Target, an ABC transporter ATP binding protein from Streptococcus: MVVLGGQDLIGRSYISLSQGEKQLLLIARSLMEKPELLILDEATSGLDLFARERLLDQIGKITQMNQAPTILYVTHHVEEITAAMDHVLLLKEGQIIAQGPKKEIFQKEVMDRFYPQPVELIELGEDRYFIKVEVRSS

Starting nanobody, numbered sequentially along the chain: EVQLQASGGGLVQAGGSLRLSCAASRSIPGFLMMGWYRQAPGKQRELVASILLDDGTEYPDSVKGRFAISRDNAENTVYLQMNSLKPEDTAVYYCNTFDSDLEEFWGQGTQVTVSS

This is the structural model for those sequences.
């Protein structure tokens, strides 16, 4: 058997998976059941920036599969919502604050209703967004 | 491009055993997981065994204890050992894999027929 890390003749004889690779294995296992709905709940938790972005790219490829499942991606981080994700539902304390096409939801007035304090919504281009907490100074 | 070749099917008496093979055209560790599915006439295709890159295995209750999946990376091959076969195990068996880009590849089916 040739495993990840098994060809390193110094110090490694068994598979050693990064946290991102572990997440990919869990996703692949779910896909083997051929689901109509795939729920990904905090799938990037514990990943550094580069591992997170790599995993998000790989998740986006699922939408291009033949007979792809519907994906429900659950996250606390607006910056994880990639171009592959086109509808957003904002949920706060069990209530829907807003739902709809991503561009209609990512507006400052909607974000200010959703977050506990004022925020700056920054569009990064290519259908990605970032949230900056406004500092109360003047 | 990945090519999968499934083989080892045939006719066997109930209670007998068969070993299916799924040979890959490139190294097995390049895949996140391998799986065996079966499809009986008029039925939906169902998963019967899977093996992950970390050698974790899963089986549905209908075959647990009777089927065993394993792999041989030196031969780029995944095996399905089927013991205590029953007539309801009669189906076409398929292997598949997902690579690290979540791309799915399927092998051609191999027929397993279990006579009573």

The structures and binding effects here are all model predictions, so experiments could tell a different story.

## Step 1: S27→A

The CDR1 replacement S27→A is predicted to leave binding about the same. Neither side chain keeps up a contact with the target, so removing the hydroxyl probably costs nothing at the interface. The starting nanobody remains the current lead.

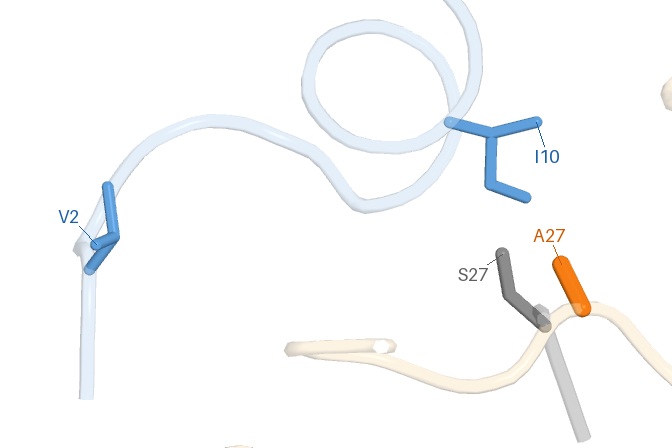
S27→A, with the old side chain in gray, the new one in orange, and target V2 and I10 in blue. Dashes in these pictures mark polar contacts in a single prediction; the text counts only contacts that most of the models share.

## Step 2: L102→I

In CDR3, L102→I is predicted to boost binding greatly. Leucine rests against target L24, A28, Q58 and I62. Isoleucine keeps the last two and reaches K61 and M65 instead of the first two.

The nanobody also shifts: its D54 meets target L25, M33 leaves target A28 and R29, and Y37 stops packing against target M32. Isoleucine is similarly hydrophobic but branches closer to the backbone, so the gain may come from shape and the altered seating. I102 is carried forward.

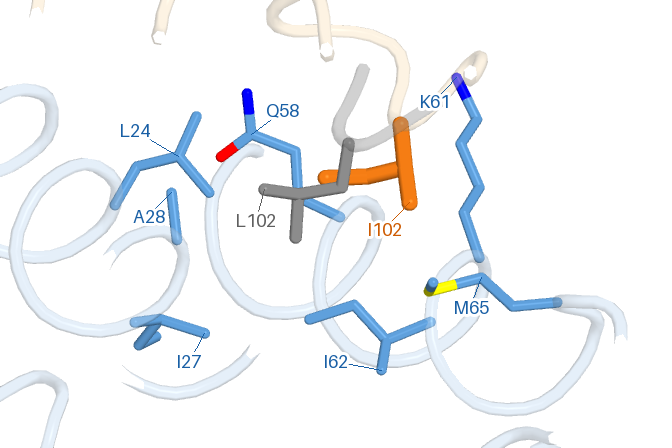
L102→I with target L24, A28, Q58, K61, I62 and M65.

## Step 3: S50→N, L53→I, D54→G, D101→E

With S50→N, L53→I, D54→G and D101→E, predicted affinity is much lower. In the current lead, S50 touches target M32, L53 and D54 lie against target L25, and D101 forms a salt bridge with target K61. The variant cannot be placed reliably, so its contacts cannot reveal which replacement is responsible. None is kept.

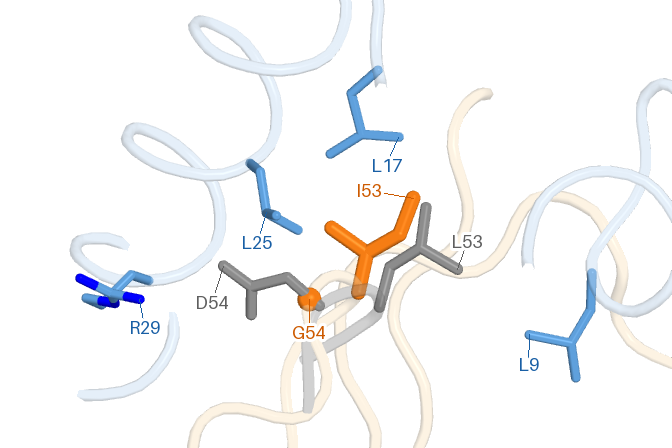
L53→I and D54→G laid onto the earlier pose, with target L9, L17, L25 and R29.

## Step 4: M33→A, L52→M

Pairing M33→A in CDR1 with L52→M in CDR2 is expected to help. Alanine still touches target M32, as methionine does before it. Binder L52 reaches only target R29, whereas the longer, flexible M52 spreads over L25, A28 and R29.

Binder Y37 regains its packing against target M32, and F98 gains contact with L31 and M32. Meanwhile, binder S50 eases away from M32, and I102 from K61 and M65. Trimming position 33 may let its neighbors settle closer, although neither replacement is tested alone. Both enter the current lead.

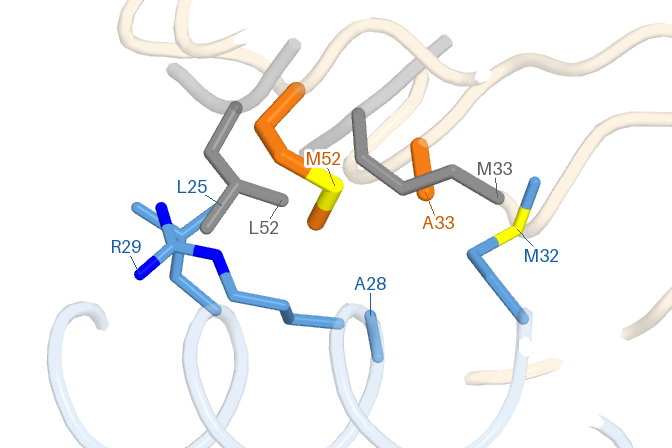
L52→M and M33→A with target L25, A28, R29 and M32.

## Step 5: P29→V, S50→L, D54→E, I102→L

Predicted affinity is higher after P29→V, S50→L, D54→E and I102→L. Binder S50 only grazes target M32, while leucine supplies a nonpolar surface against both R29 and M32. The restored L102 sits among target I27, A28, L31 and I62, where isoleucine meets L24 and I62. Binder position 29 still has no lasting contact, and E54 merely brushes target L25, which D54 packs against.

Elsewhere, binder N96 gains a hydrogen bond to target K34, E104 meets target M65, and E58 escapes the like charge of target E33. Binder L47 and M52 lose target M32 and A28, respectively.

All four replacements are kept. Given step 2, leucine need not be the better residue at 102: the changed surroundings may suit it, or the other replacements may outweigh a cost.

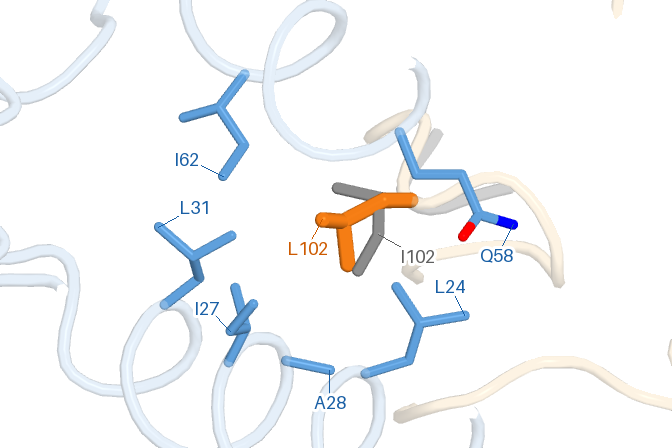
I102→L with target L24, I27, A28, L31, Q58 and I62.

## Step 6: L32→Y, L50→F, D101→S, L102→D

Together, L32→Y, L50→F, D101→S and L102→D are predicted to diminish binding sharply. No dependable bound structure emerges. D101 is only marginally engaged, but all three leucines pack against the target, with binder L32 covering L24, L25 and A28. Larger rings could crowd that helix, and aspartate would bring a charge into the nonpolar site around position 102. These possibilities cannot be separated, and the current lead stands.

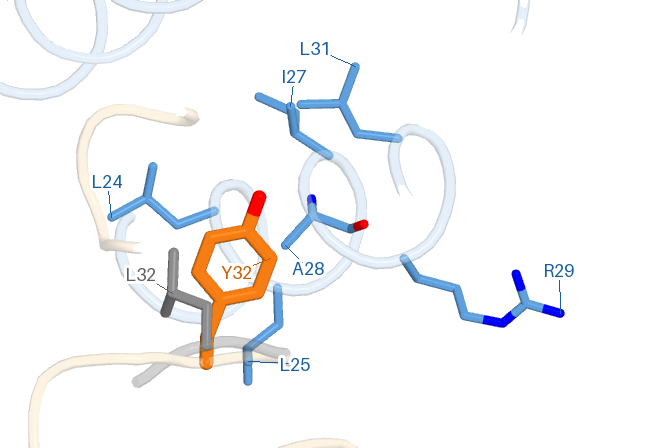
L32→Y laid onto the earlier pose, with target L24, L25, A28 and R29.

## Step 7: L102→H

On its own, L102→H is expected to hurt badly. Leucine's target neighbors, I27, A28, L31 and I62, are all nonpolar, and with histidine the model finds no convincing placement for the nanobody. A likely reason is the cost of burying a polar ring among side chains that cannot hydrogen bond to it. L102 stays.

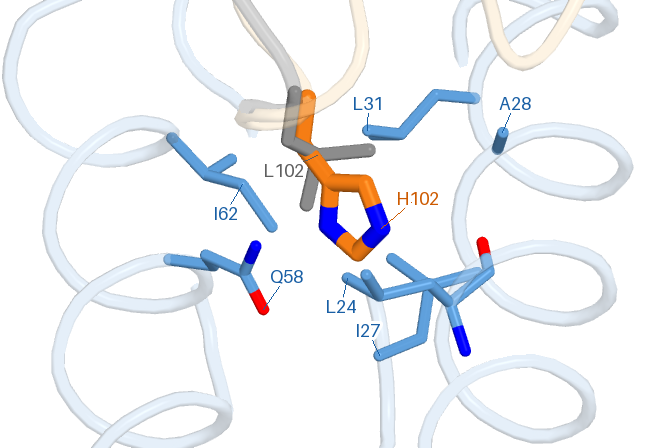
L102→H laid onto the earlier pose, with target I27, A28, L31 and I62.

## Step 8: E58→D

Predicted affinity hardly moves with E58→D in CDR2. Glutamate both packs against target R29 and forms a salt bridge with it, while the shorter aspartate keeps only the bridge. This suggests the extra packing contributes little. The current lead retains E58.

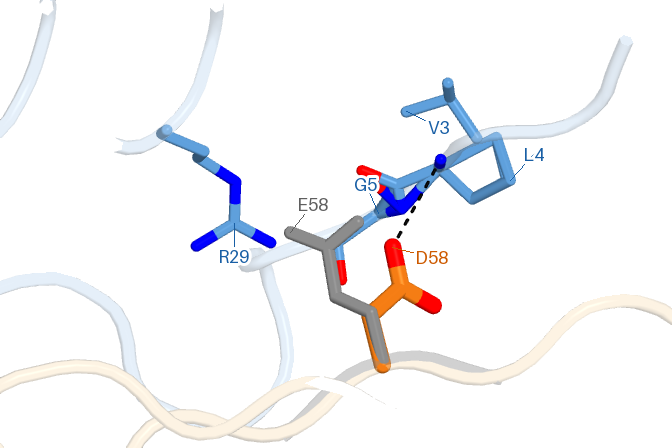
E58→D, with the old binder laid onto the new pose and target V3, L4, G5 and R29 drawn.

## Step 9: N96→Q, S100→A

The CDR3 replacements N96→Q and S100→A are expected to make little difference. Glutamine preserves the hydrogen bond to target K34, and alanine, like serine, only skims target L24 and Q58. Binder L47 regains target M32, but E58 again approaches the negative charge of target E33. Neither replacement is adopted.

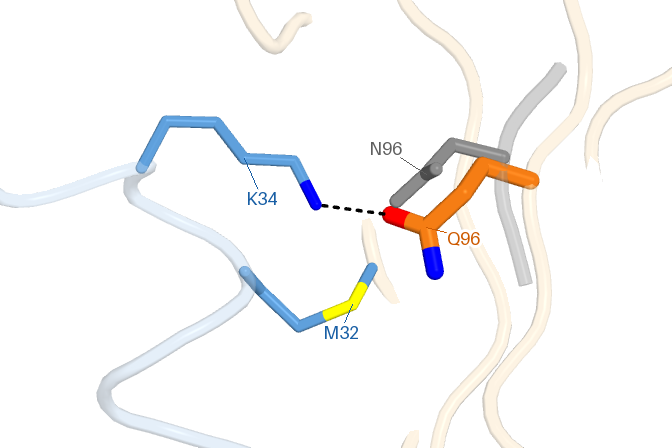
N96→Q with target M32 and K34.

## Step 10: L50→E, D101→Y

Combining L50→E with D101→Y gives far lower predicted affinity. The bound arrangement becomes uncertain. Glutamate might seem a natural partner for target R29, but it sacrifices leucine's nonpolar surface against R29 and M32. Tyrosine adds bulk and removes a negative charge near target K61. Either could be responsible, and both are dropped.

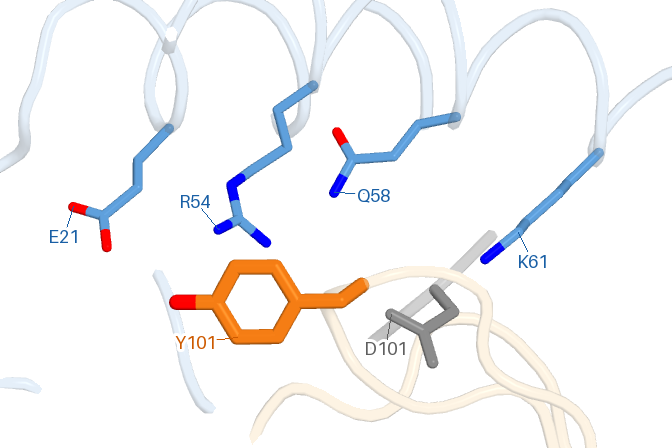
D101→Y with target E21, R54, Q58 and K61.

## Step 11: A33→L

The single replacement A33→L is predicted to diminish binding greatly. Alanine touches only target M32, while leucine also reaches L25, A28 and R29. Binder L47, L53 and F98 pick up contacts too.

However, binder M52 loses target R29, L53 leaves target L25, and N96 loses its hydrogen bond to target K34. The branched leucine may wedge its neighbors out of place, in a way that alanine avoids and the original flexible methionine could partly relieve. A33 is retained.

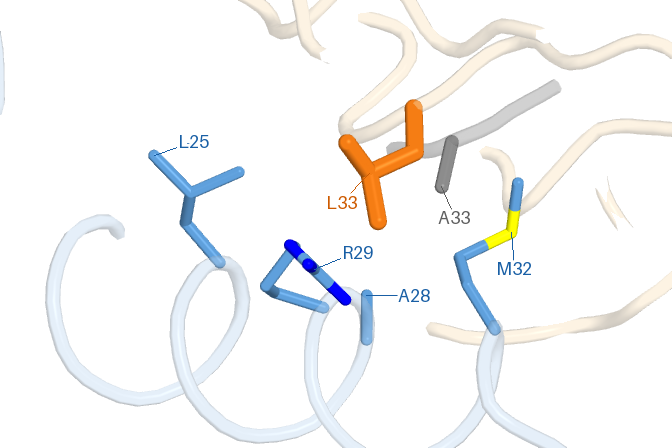
A33→L with target L25, A28, R29 and M32.

## Step 12: E58→D, S100→T, L102→G, E104→D

The set E58→D, S100→T, L102→G and E104→D is expected to hurt severely. There is no trustworthy complex to inspect. Glycine removes the side chain that fills the hydrophobic site at target I27, A28, L31 and I62, making it a plausible cause, while shortening binder E104 could cost contact with target M65. Only E58→D has been tried alone, with little effect. The current lead is unchanged.

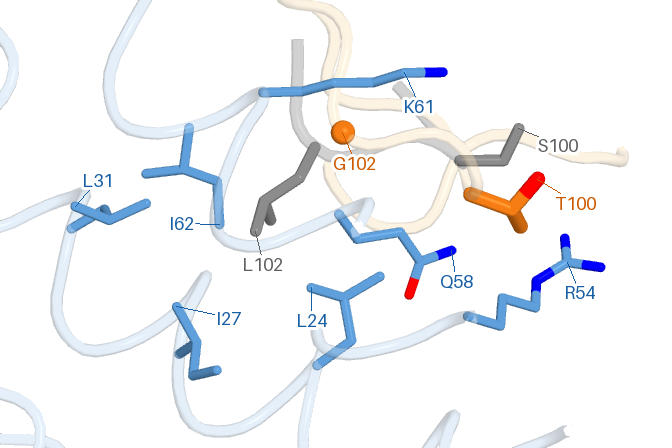
L102→G and S100→T with target L24, I27, L31, Q58 and I62.

## Step 13: L53→T, E58→W, L102→W, E104→D

Predicted affinity is much lower with L53→T, E58→W, L102→W and E104→D. Binder W102 keeps leucine's partners, adds target L24, K61 and M65, and hydrogen bonds to Q58. Yet the nanobody shifts, and its L32 comes off target L24, L25 and A28.

Binder T53 loses target L25, W58 lies against L25 and R29 without a salt bridge, and D104 keeps the bridge to K34 but loses M65. The bulky rings may gain local contact at the expense of overall fit, though no replacement is isolated. The set is discarded.

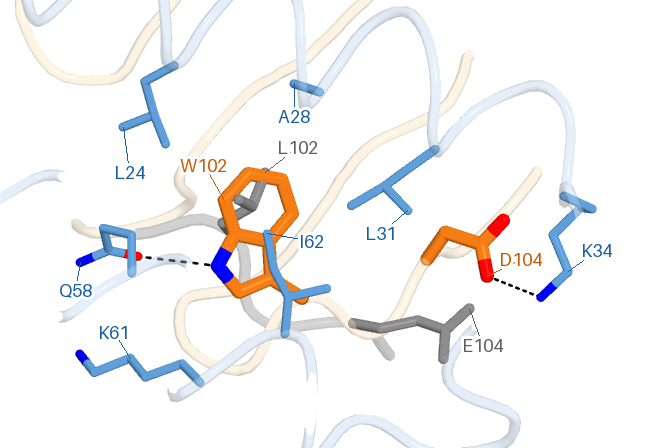
L102→W and E104→D with target L24, A28, L31, K34, Q58, K61 and I62.

## Step 14: F98→G, S100→F

Making F98→G and S100→F is predicted to diminish binding steeply. Binder F98 covers target L31, M32 and M65, whereas S100 scarcely reaches the target. The variant has no reliable placement, but glycine probably leaves a gap that a ring at 100 cannot fill. Neither change is kept.

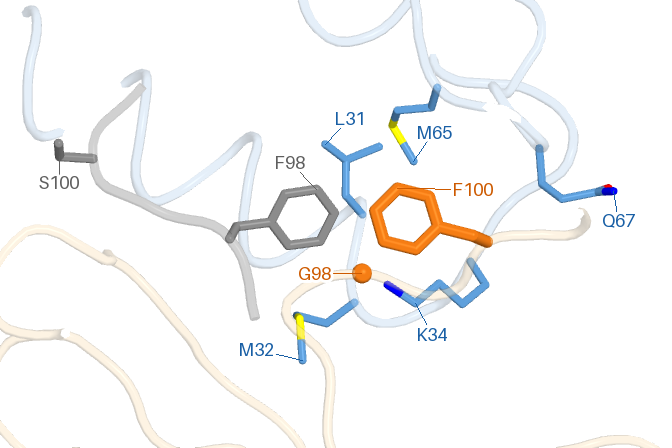
F98→G and S100→F laid onto the earlier pose, with target L31, M32, K34, M65 and Q67.

## Step 15: N96→Y, F98→W

N96→Y with F98→W is expected to hurt greatly. The model cannot settle on a bound arrangement. Enlarging both residues may disturb the hydrogen bond to target K34 and overfill the space beside L31, M32 and M65, though their separate effects are unknown. The current lead holds.

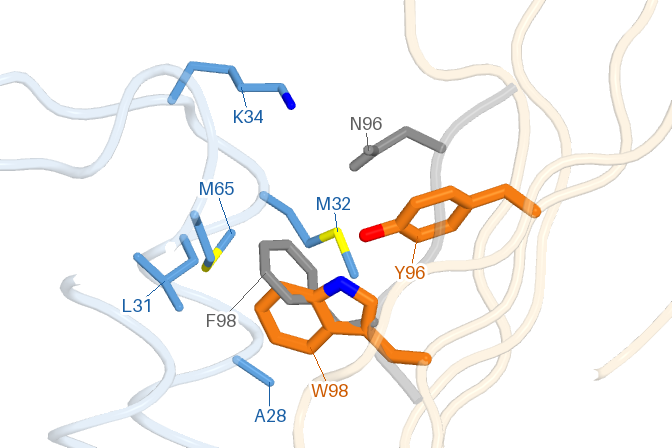
F98→W and N96→Y with target A28, L31, M32, K34 and M65.

## The resulting design

The best design overall comes from step 5, with much higher predicted affinity than the start and a moderately confident modelled interface. It carries P29→V, M33→A, S50→L, L52→M and D54→E, with position 102 back at leucine.

Final sequence: EVQLQASGGGLVQAGGSLRLSCAASRSIVGFLAMGWYRQAPGKQRELVALIMLEDGTEYPDSVKGRFAISRDNAENTVYLQMNSLKPEDTAVYYCNTFDSDLEEFWGQGTQVTVSS

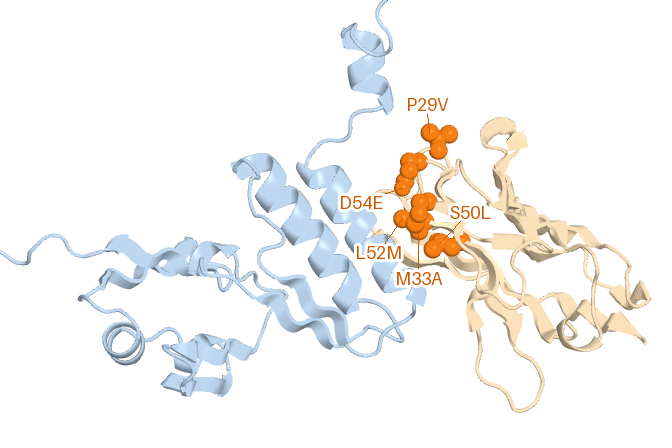
The final complex, with the target in pale blue, the binder in pale orange, and side chains that differ from the start as orange spheres.

The predictions favor well-fitted hydrophobic coverage of the target helix from L24 to M32, extending to I62 and M65. On the binder, that means leucine or isoleucine at 102, phenylalanine at 98, and nonpolar side chains at 32, 50, 52 and 53, alongside a small alanine at 33. Framework Y37 hydrogen bonds to the backbone of target M32 and, with W106, packs against K34, although neither is varied here.

Around this core, the favored design pairs an acidic residue at 58 with target R29, and both an amide at 96 and glutamate at 104 with target K34. The clearest things to avoid are histidine at 102 and leucine at 33. Combinations that put charge into the hydrophobic core, strip its side chains or enlarge them with bulky rings also fare poorly in the predictions, even when a new residue touches more of the target.